Biochemist: The target is a DUF4177 domain-containing protein from Deinococcus: MVTTEERLELVGGVWAYQDRLATAFNEISVLEQMGEEGWELTGFGPLVLSFRRPEDAALRTRWTYERQQGRFTQKLRQELEGAGWLYVGSWMGTYHYFKRPA

The starting binder is a nanobody: QVQLQESGGGLVQPGGSLRLSCSASGSIFNIINMGWYRQALGKQRELVANIDSDGYPEYIDSVKGRFTISRDNAKNMVYLQMNSLKPEDTAVYFCNAFVQLPGVFYNSEDYWGQGTQVTVSS

Predicted complex (target, then binder):
């Protein structure tokens, strides 16, 4: 599968970046809204989610997100990656964030 | 970049023991997990054991109770103690590190050692 990053490199496209404030209580809604608008999660901190998307709307893809709670094991990672999920990162060793092109 | 160096492979009789070691060096930002995979002749590489940064181990069923993974975070070392070895454990064993890369994008990438041969033969 050709990734969004690979497509931008082929045509010389430009990334837009945006941060959103979010807490553990509302971050799932923020992720859903941003993913529908083509924003790919690239990082996060205690109260911030960081995103990118192509400036050219024709190059955008929608993103879906999943937060898993518990231990991060290679078995979990293999199962989710086998279903097309990409690991983004973990918070406090307990919350593990994945993204997938919709 | 991250470089992994394995040692400790060899030839051993069934029921014997080996201890594998792996050191990680280079531009290390955040090692999420370290572990061991193996590849037998004509087969796909498979997970054997993994250990997270908190020291929590994970094993495939066929090695539980026989293999023990451990980690020294201060030295960026991981060890696999292999006891009660069987002929079906014969394979090239690869050290793996799953590393979070620095930069604008938080991406994770697997790094692999060159492998060390373990042969269990009577």

Where does it sit, numbering each chain sequentially?

Structural biologist: All structures and binding outcomes here are computed predictions, with no assay behind them. The binder's CDR2 meets a loop and the start of a helix, target R71 to K75. Its CDR3 reaches target F72, helix residue R77, and strands carrying Y17, T42, G43 and Y87.

Biochemist: What happens with the binder swaps I32Y, N33S and Y56E together?

Structural biologist: In CDR1, I32 grazes target F72 and Y87, and N33 grazes F72 and Q74. In CDR2, Y56 rests against target R71. The model finds this mutant less likely to bind than the start. It cannot be placed reliably, and no single swap can take the blame.

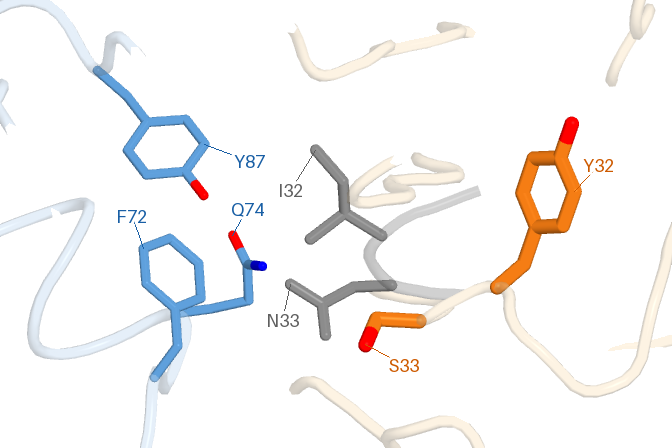
Binder swaps N33S and I32Y near target F72, Q74 and Y87, with old side chains gray, new ones orange and target residues blue. These views use one predicted model apiece and draw its polar contacts as dashes; the text goes by what most predictions agree on, which may be fewer bonds.

Biochemist: And I32L alone?

Structural biologist: This alters the same light contact with target F72 and Y87. Binding is less likely, by the model, and the pose is uncertain. Leucine is similarly hydrophobic but branches differently; such faint contacts don't explain the result.

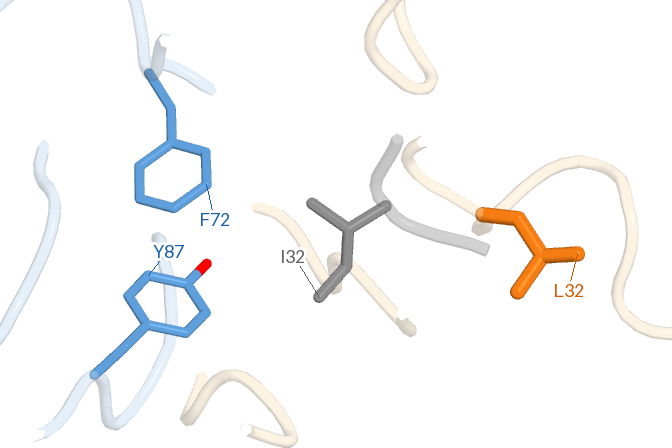
I32L laid onto the earlier pose, beside target F72 and Y87.

Biochemist: What about N50L in CDR2?

Structural biologist: N50 lies against target Q74. The mutant is predicted to be less likely to bind. No dependable pose emerges, but a glutamine amide probably prefers a polar neighbour to leucine.

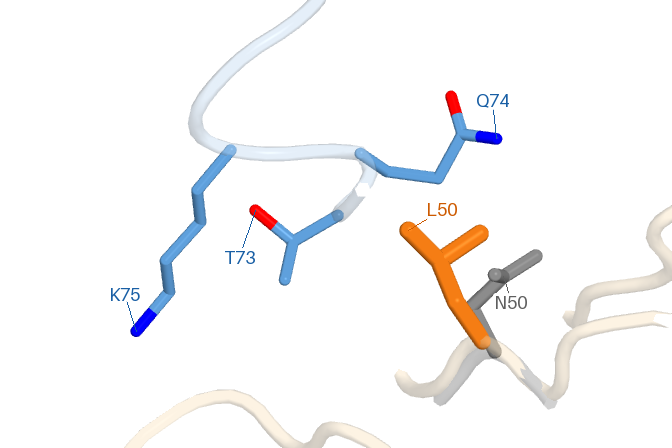
N50L laid onto the earlier pose, with target T73, Q74 and K75.

Biochemist: How does E58Y fare?

Structural biologist: E58 in CDR2 touches target T73 and Q74 and hydrogen-bonds to the backbone of Q74 and K75. With tyrosine, the model rates binding less likely and leaves the placement unresolved. Backbone NH groups at the start of a helix suit a carboxylate, which tyrosine probably cannot imitate.

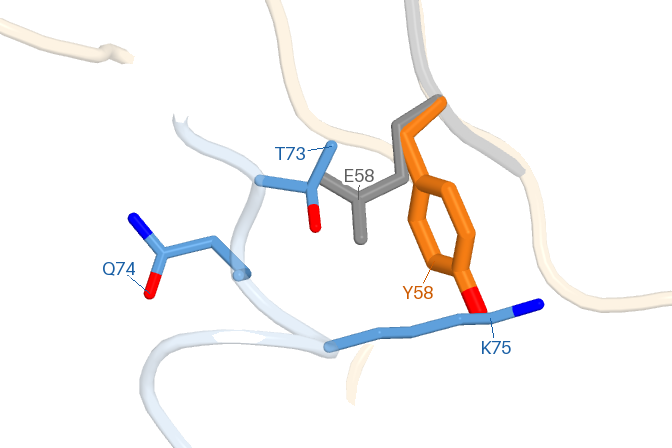
E58Y laid onto the earlier pose, with target T73, Q74 and K75.

Biochemist: Suppose I32L comes with Y56T and F98W.

Structural biologist: Besides the I32 and Y56 contacts, this changes F98 in CDR3, which nestles against target F72, R77 and Y87. The combination is less likely to bind, by the model, and has no trustworthy pose. I32L is already unfavorable alone, so this says little about tryptophan.

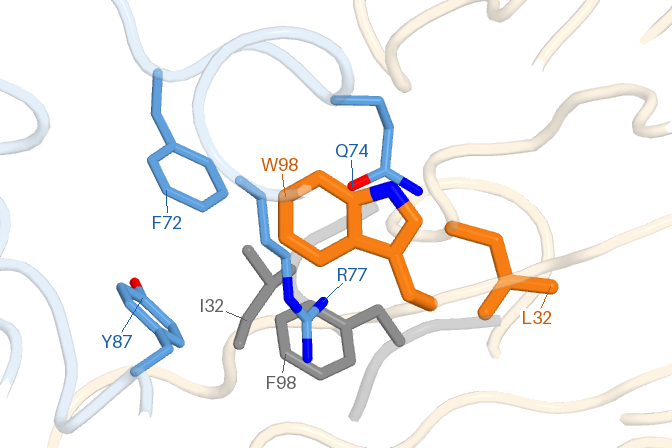
F98W and I32L with target F72, Q74, R77 and Y87.

Biochemist: What does Y56A do by itself?

Structural biologist: It removes the ring lying on target R71. The prediction is a mutant less likely to bind, with no settled pose. A cation–π interaction with the arginine may be lost. The start remains the current lead.

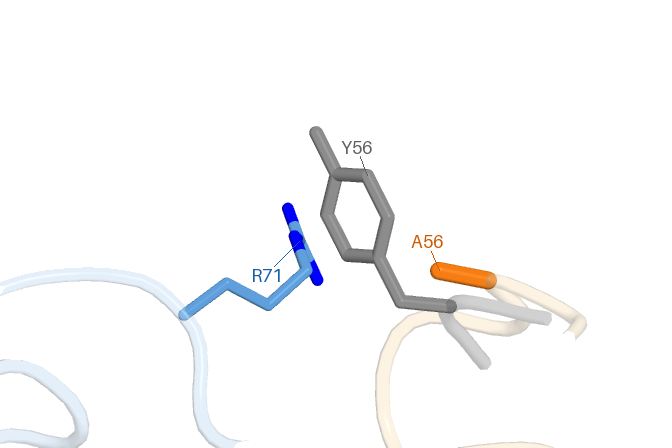
Y56A beside target R71.

Biochemist: And Y106W in CDR3?

Structural biologist: Y106 makes a backbone-to-backbone hydrogen bond with target T42 and covers G43. This mutant is more likely to bind, by the model, and becomes the current lead. Tryptophan keeps both contacts and adds target F44 and G89, while binder Y37 gains a hydrogen bond to target Q78. Glycines leave a strand's surface exposed, which probably suits the broad indole.

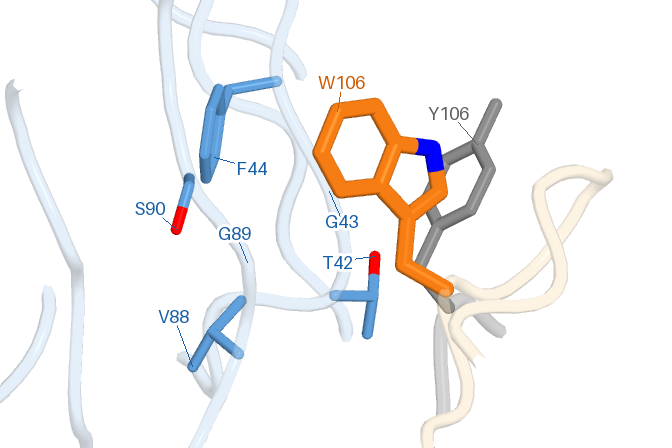
Y106W with target T42, G43, F44 and G89.

Biochemist: On that background, what about I32D, F105H and S108A?

Structural biologist: I32 skims target Y87, F105 contacts target Y17 and T42, and S108 leans on Y87. The model calls this mutant more likely to bind, so all three swaps enter the current lead. D32 touches target Y87 and hydrogen-bonds to it and to the S90 backbone. H105 keeps only target Y17, and A108 just reaches V88.

The binder also shifts. Its N33 meets target F72, its N50 hydrogen-bonds to Q74, and its F98 trades F72 for V88. Binder Y37 loses its bond to Q78, and binder D52 its salt bridge with R71. Aspartate's new bonds may help, but this mutant cannot separate the swaps.

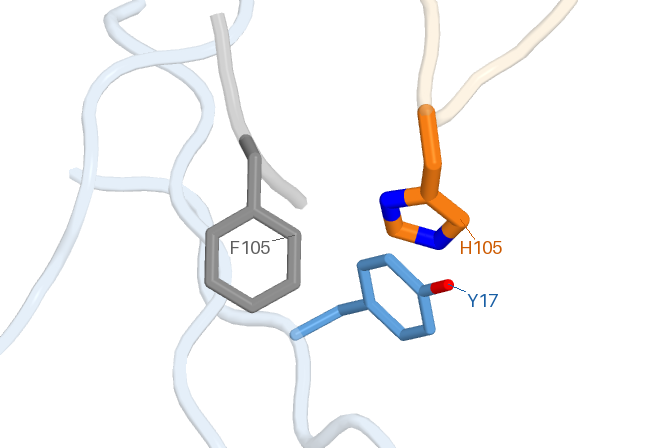
F105H beside target Y17, with the old binder laid onto the new pose.

Biochemist: What comes of V104S?

Structural biologist: V104 in CDR3 only brushes target S50. Binding becomes less likely than for the current lead, by the model. Serine makes no lasting contact. Valine might help shape the loop, though the contacts offer little explanation.

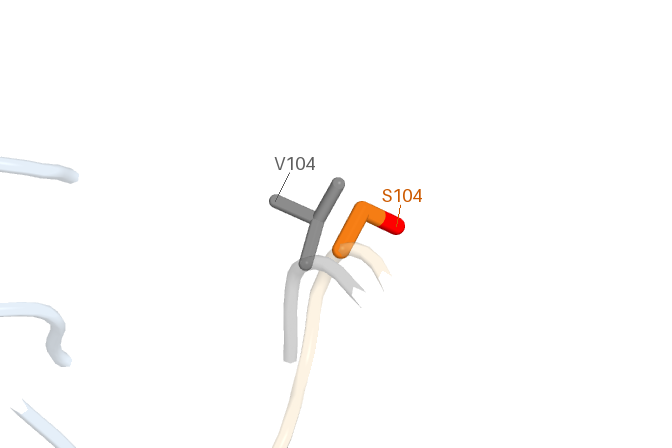
V104S, with no target residue close enough to be drawn.

Biochemist: And E58Y, F98R and D110G together?

Structural biologist: E58 holds the target's Q74 and K75 backbone, F98 lies on target R77, Y87 and V88, and D110 forms a salt bridge with R77. By the model, this mutant is far less likely to bind, and its position is unreliable. Removing an acid and adding a positive charge near target R77 plausibly compounds the loss of E58.

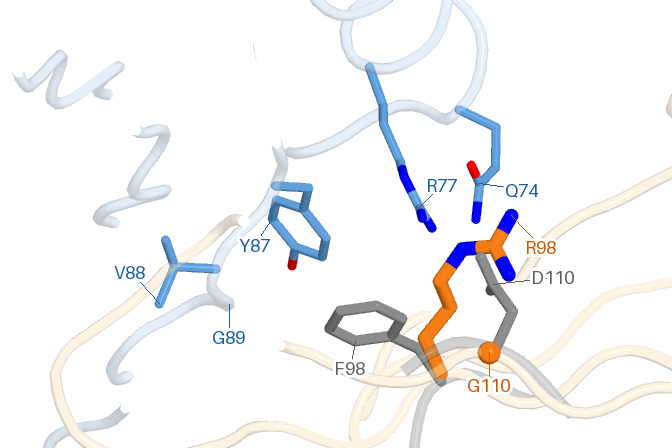
F98R and D110G laid onto the earlier pose, near target R77, Y87 and V88.

Biochemist: What if the only swap is F98N?

Structural biologist: That takes the phenyl ring off target R77, Y87 and V88. The predicted chance of binding falls sharply. Asparagine scarcely reaches target Q74 and R77, and the pose moves. Binder H105 picks up target G43 and S50, but binder D32 loses both hydrogen bonds and N33 leaves target F72. The ring seems to anchor the binder in a way a small amide cannot.

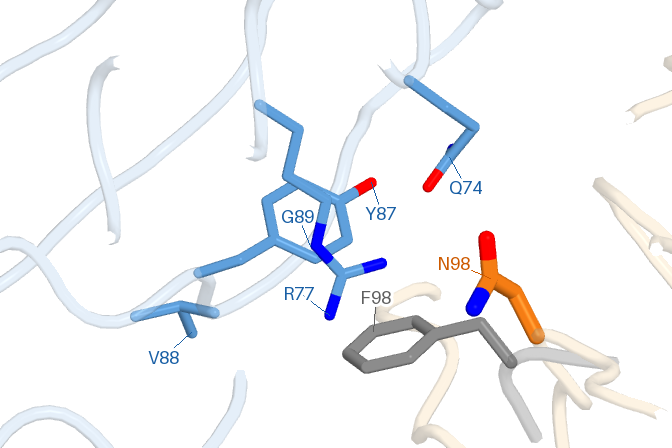
F98N with target Q74, R77, Y87 and V88.

Biochemist: How about N30R in CDR1?

Structural biologist: N30 has no consistent contact with the target. The mutant is far more likely to bind, by the model, and is now the current lead. Arginine hydrogen-bonds to the target's S90 backbone and lies against W91, probably because it has the reach and a flat, charged end suited to an indole. Elsewhere, binder F29 gains target P46, F98 gains G89, and Q100 bonds to the F44 backbone, although binder D32 loses its bond to Y87.

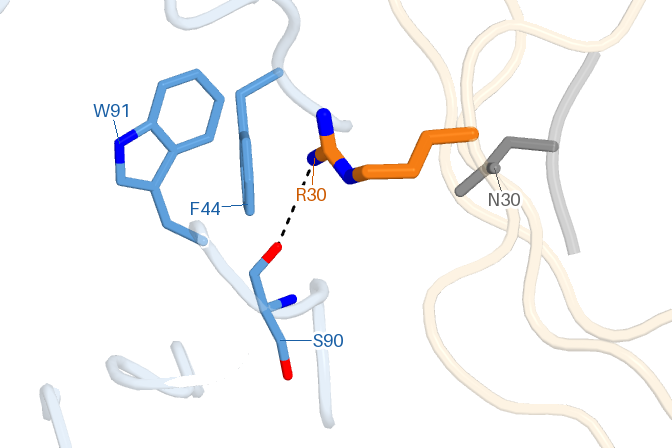
N30R with target F44, S90 and W91.

Biochemist: And R30E at the same position?

Structural biologist: It replaces the arginine on target S90 and W91 with an acid. The model makes binding far less likely. Glutamate finds no stable partner, and binder F98 loses target G89. Like asparagine, it lacks arginine's length and positive charge, which may be what this spot needs.

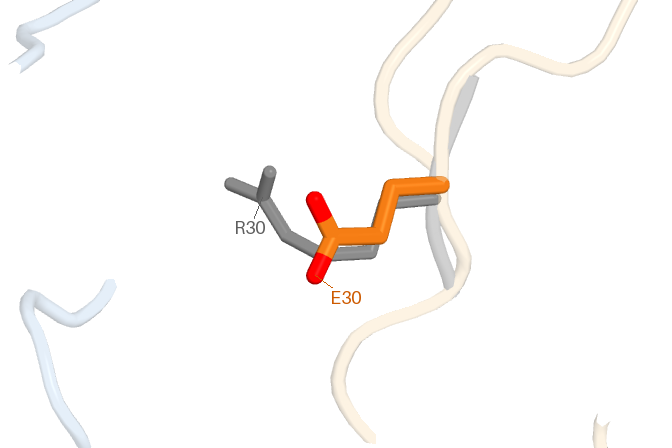
R30E, with the old binder laid onto the new pose and no target residue close enough to be drawn.

Biochemist: What does P57Y do?

Structural biologist: P57 in CDR2 hydrogen-bonds through its backbone to target R71. This mutant comes out far less likely to bind in the prediction. That bond survives, yet binder F29 leaves target P46, and binder R30 and Q100 lose their bonds to S90 and F44. Proline's rigidity may help orient the binder; local contacts don't account for it.

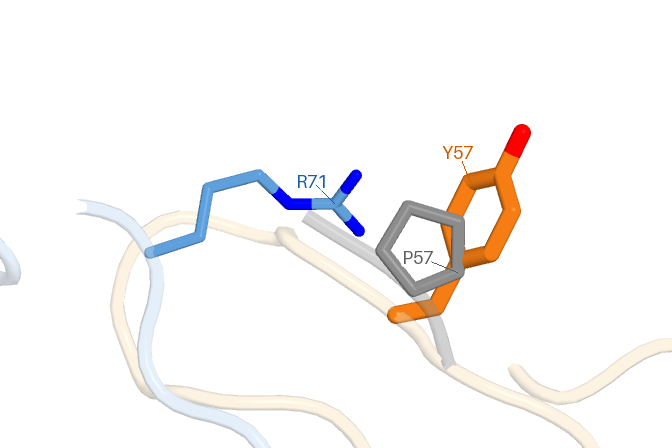
P57Y beside target R71.

Biochemist: What about D32I, restoring the starting residue?

Structural biologist: D32 now sits against target S90 and bonds to its backbone. With isoleucine back, binding is far less likely, by the model. The pose shifts: I32 contacts target F72 and Y87, binder F98 regains F72, and binder Y37 regains Q78. However, binder F29 leaves target P46, and binder R30 and N33 lose hydrogen bonds to S90 and Y87. This isolates aspartate's value in the current lead, probably in holding CDR1 near target S90.

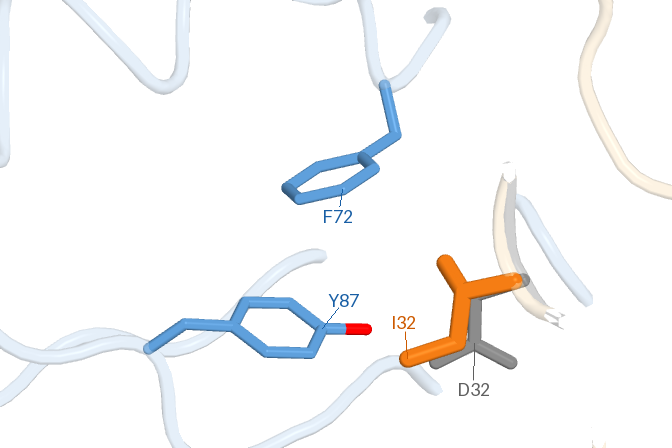
D32I near target F72 and Y87, with the old binder laid onto the new pose.

Biochemist: How do D52L, D54S and H105G fare together?

Structural biologist: D52 has no regular partner by now, D54 grazes target M92 and G93, and H105 rests on target Y17. The model judges the mutant far less likely to bind and cannot place it with confidence. Glycine removes a ring and may loosen CDR3, but the CDR2 swaps could matter too.

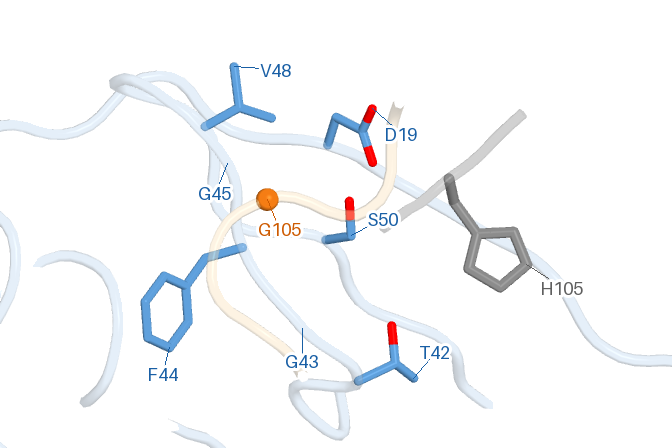
H105G laid onto the earlier pose, near target D19, T42, G43 and S50.

Biochemist: And E58V?

Structural biologist: E58 still touches target T73 and Q74 and bonds to the Q74 and K75 backbone. Valine leaves the binder far less likely to bind, by the model, without a credible pose. As with tyrosine, the missing carboxylate is the probable cause.

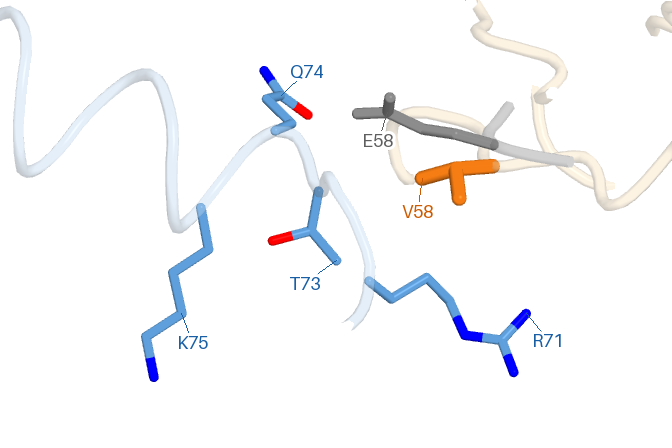
E58V with target R71, T73, Q74 and K75.

Biochemist: What happens with F98D?

Structural biologist: F98 now spans target R77, Y87, V88 and G89. Binding is predicted to be far less likely, and no clear pose forms. Aspartate could in principle pair with R77, but this patch seems to need a broad nonpolar surface.

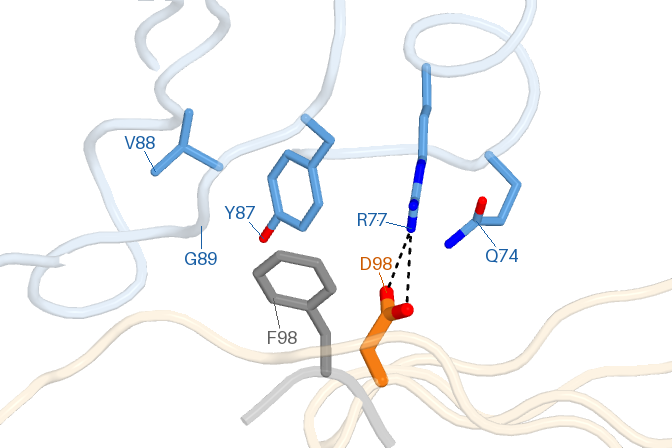
F98D with target R77, Y87, V88 and G89.

Biochemist: And H105Y?

Structural biologist: H105 lies against target Y17. The model finds this mutant far less likely to bind. Tyrosine keeps that contact, but binder F29 loses target P46, R30 its S90 bond, and F98 its touch on G89. The larger ring may disturb the wider fit, though the local contact gives no explanation.

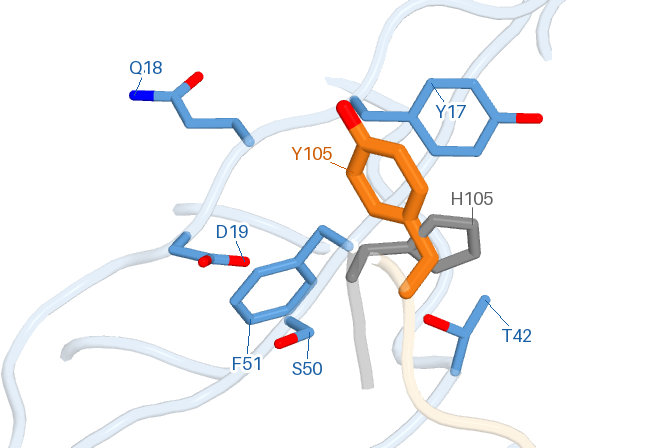
H105Y with target Y17, D19, T42 and S50.

Biochemist: Which design is best overall?

Structural biologist: The one carrying N30R, I32D, F105H, Y106W and S108A. By the model, it is far more likely to bind than the start, and its interface is confidently predicted.

Its sequence is: QVQLQESGGGLVQPGGSLRLSCSASGSIFRIDNMGWYRQALGKQRELVANIDSDGYPEYIDSVKGRFTISRDNAKNMVYLQMNSLKPEDTAVYFCNAFVQLPGVHWNAEDYWGQGTQVTVSS

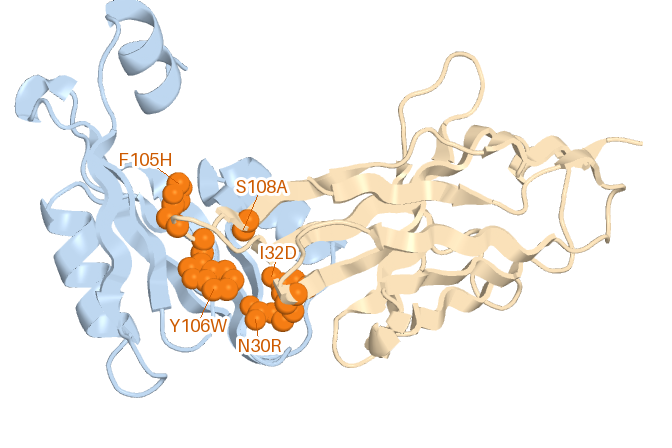
The whole final complex, with the target pale blue, the binder pale orange and side chains that differ from the start as orange spheres.

Biochemist: So what does this target want from a binder?

Structural biologist: The predictions favor aromatic rings on its strands and polar groups on its exposed backbone. Binder F98 covers target R77 and Y87 to G89, while binder W106 spreads over G43 to P46, V48 and S50. In CDR1, they favor arginine at 30 for target S90 and W91, and aspartate at 32 for the S90 backbone. In CDR2, they favor asparagine at 50 for target Q74, proline at 57, and glutamate at 58 for the start of the helix. Histidine is preferred to tyrosine at binder position 105, and valine to serine at 104. Binder Q100's bonds to the target backbone and D110's salt bridge with R77 also contribute contacts, though neither is tested alone.

The predictions argue against small polar residues at binder position 98, removing the acids at 32 or 58, reversing the charge at 30 and, at least in the starting pose, stripping the ring from 56.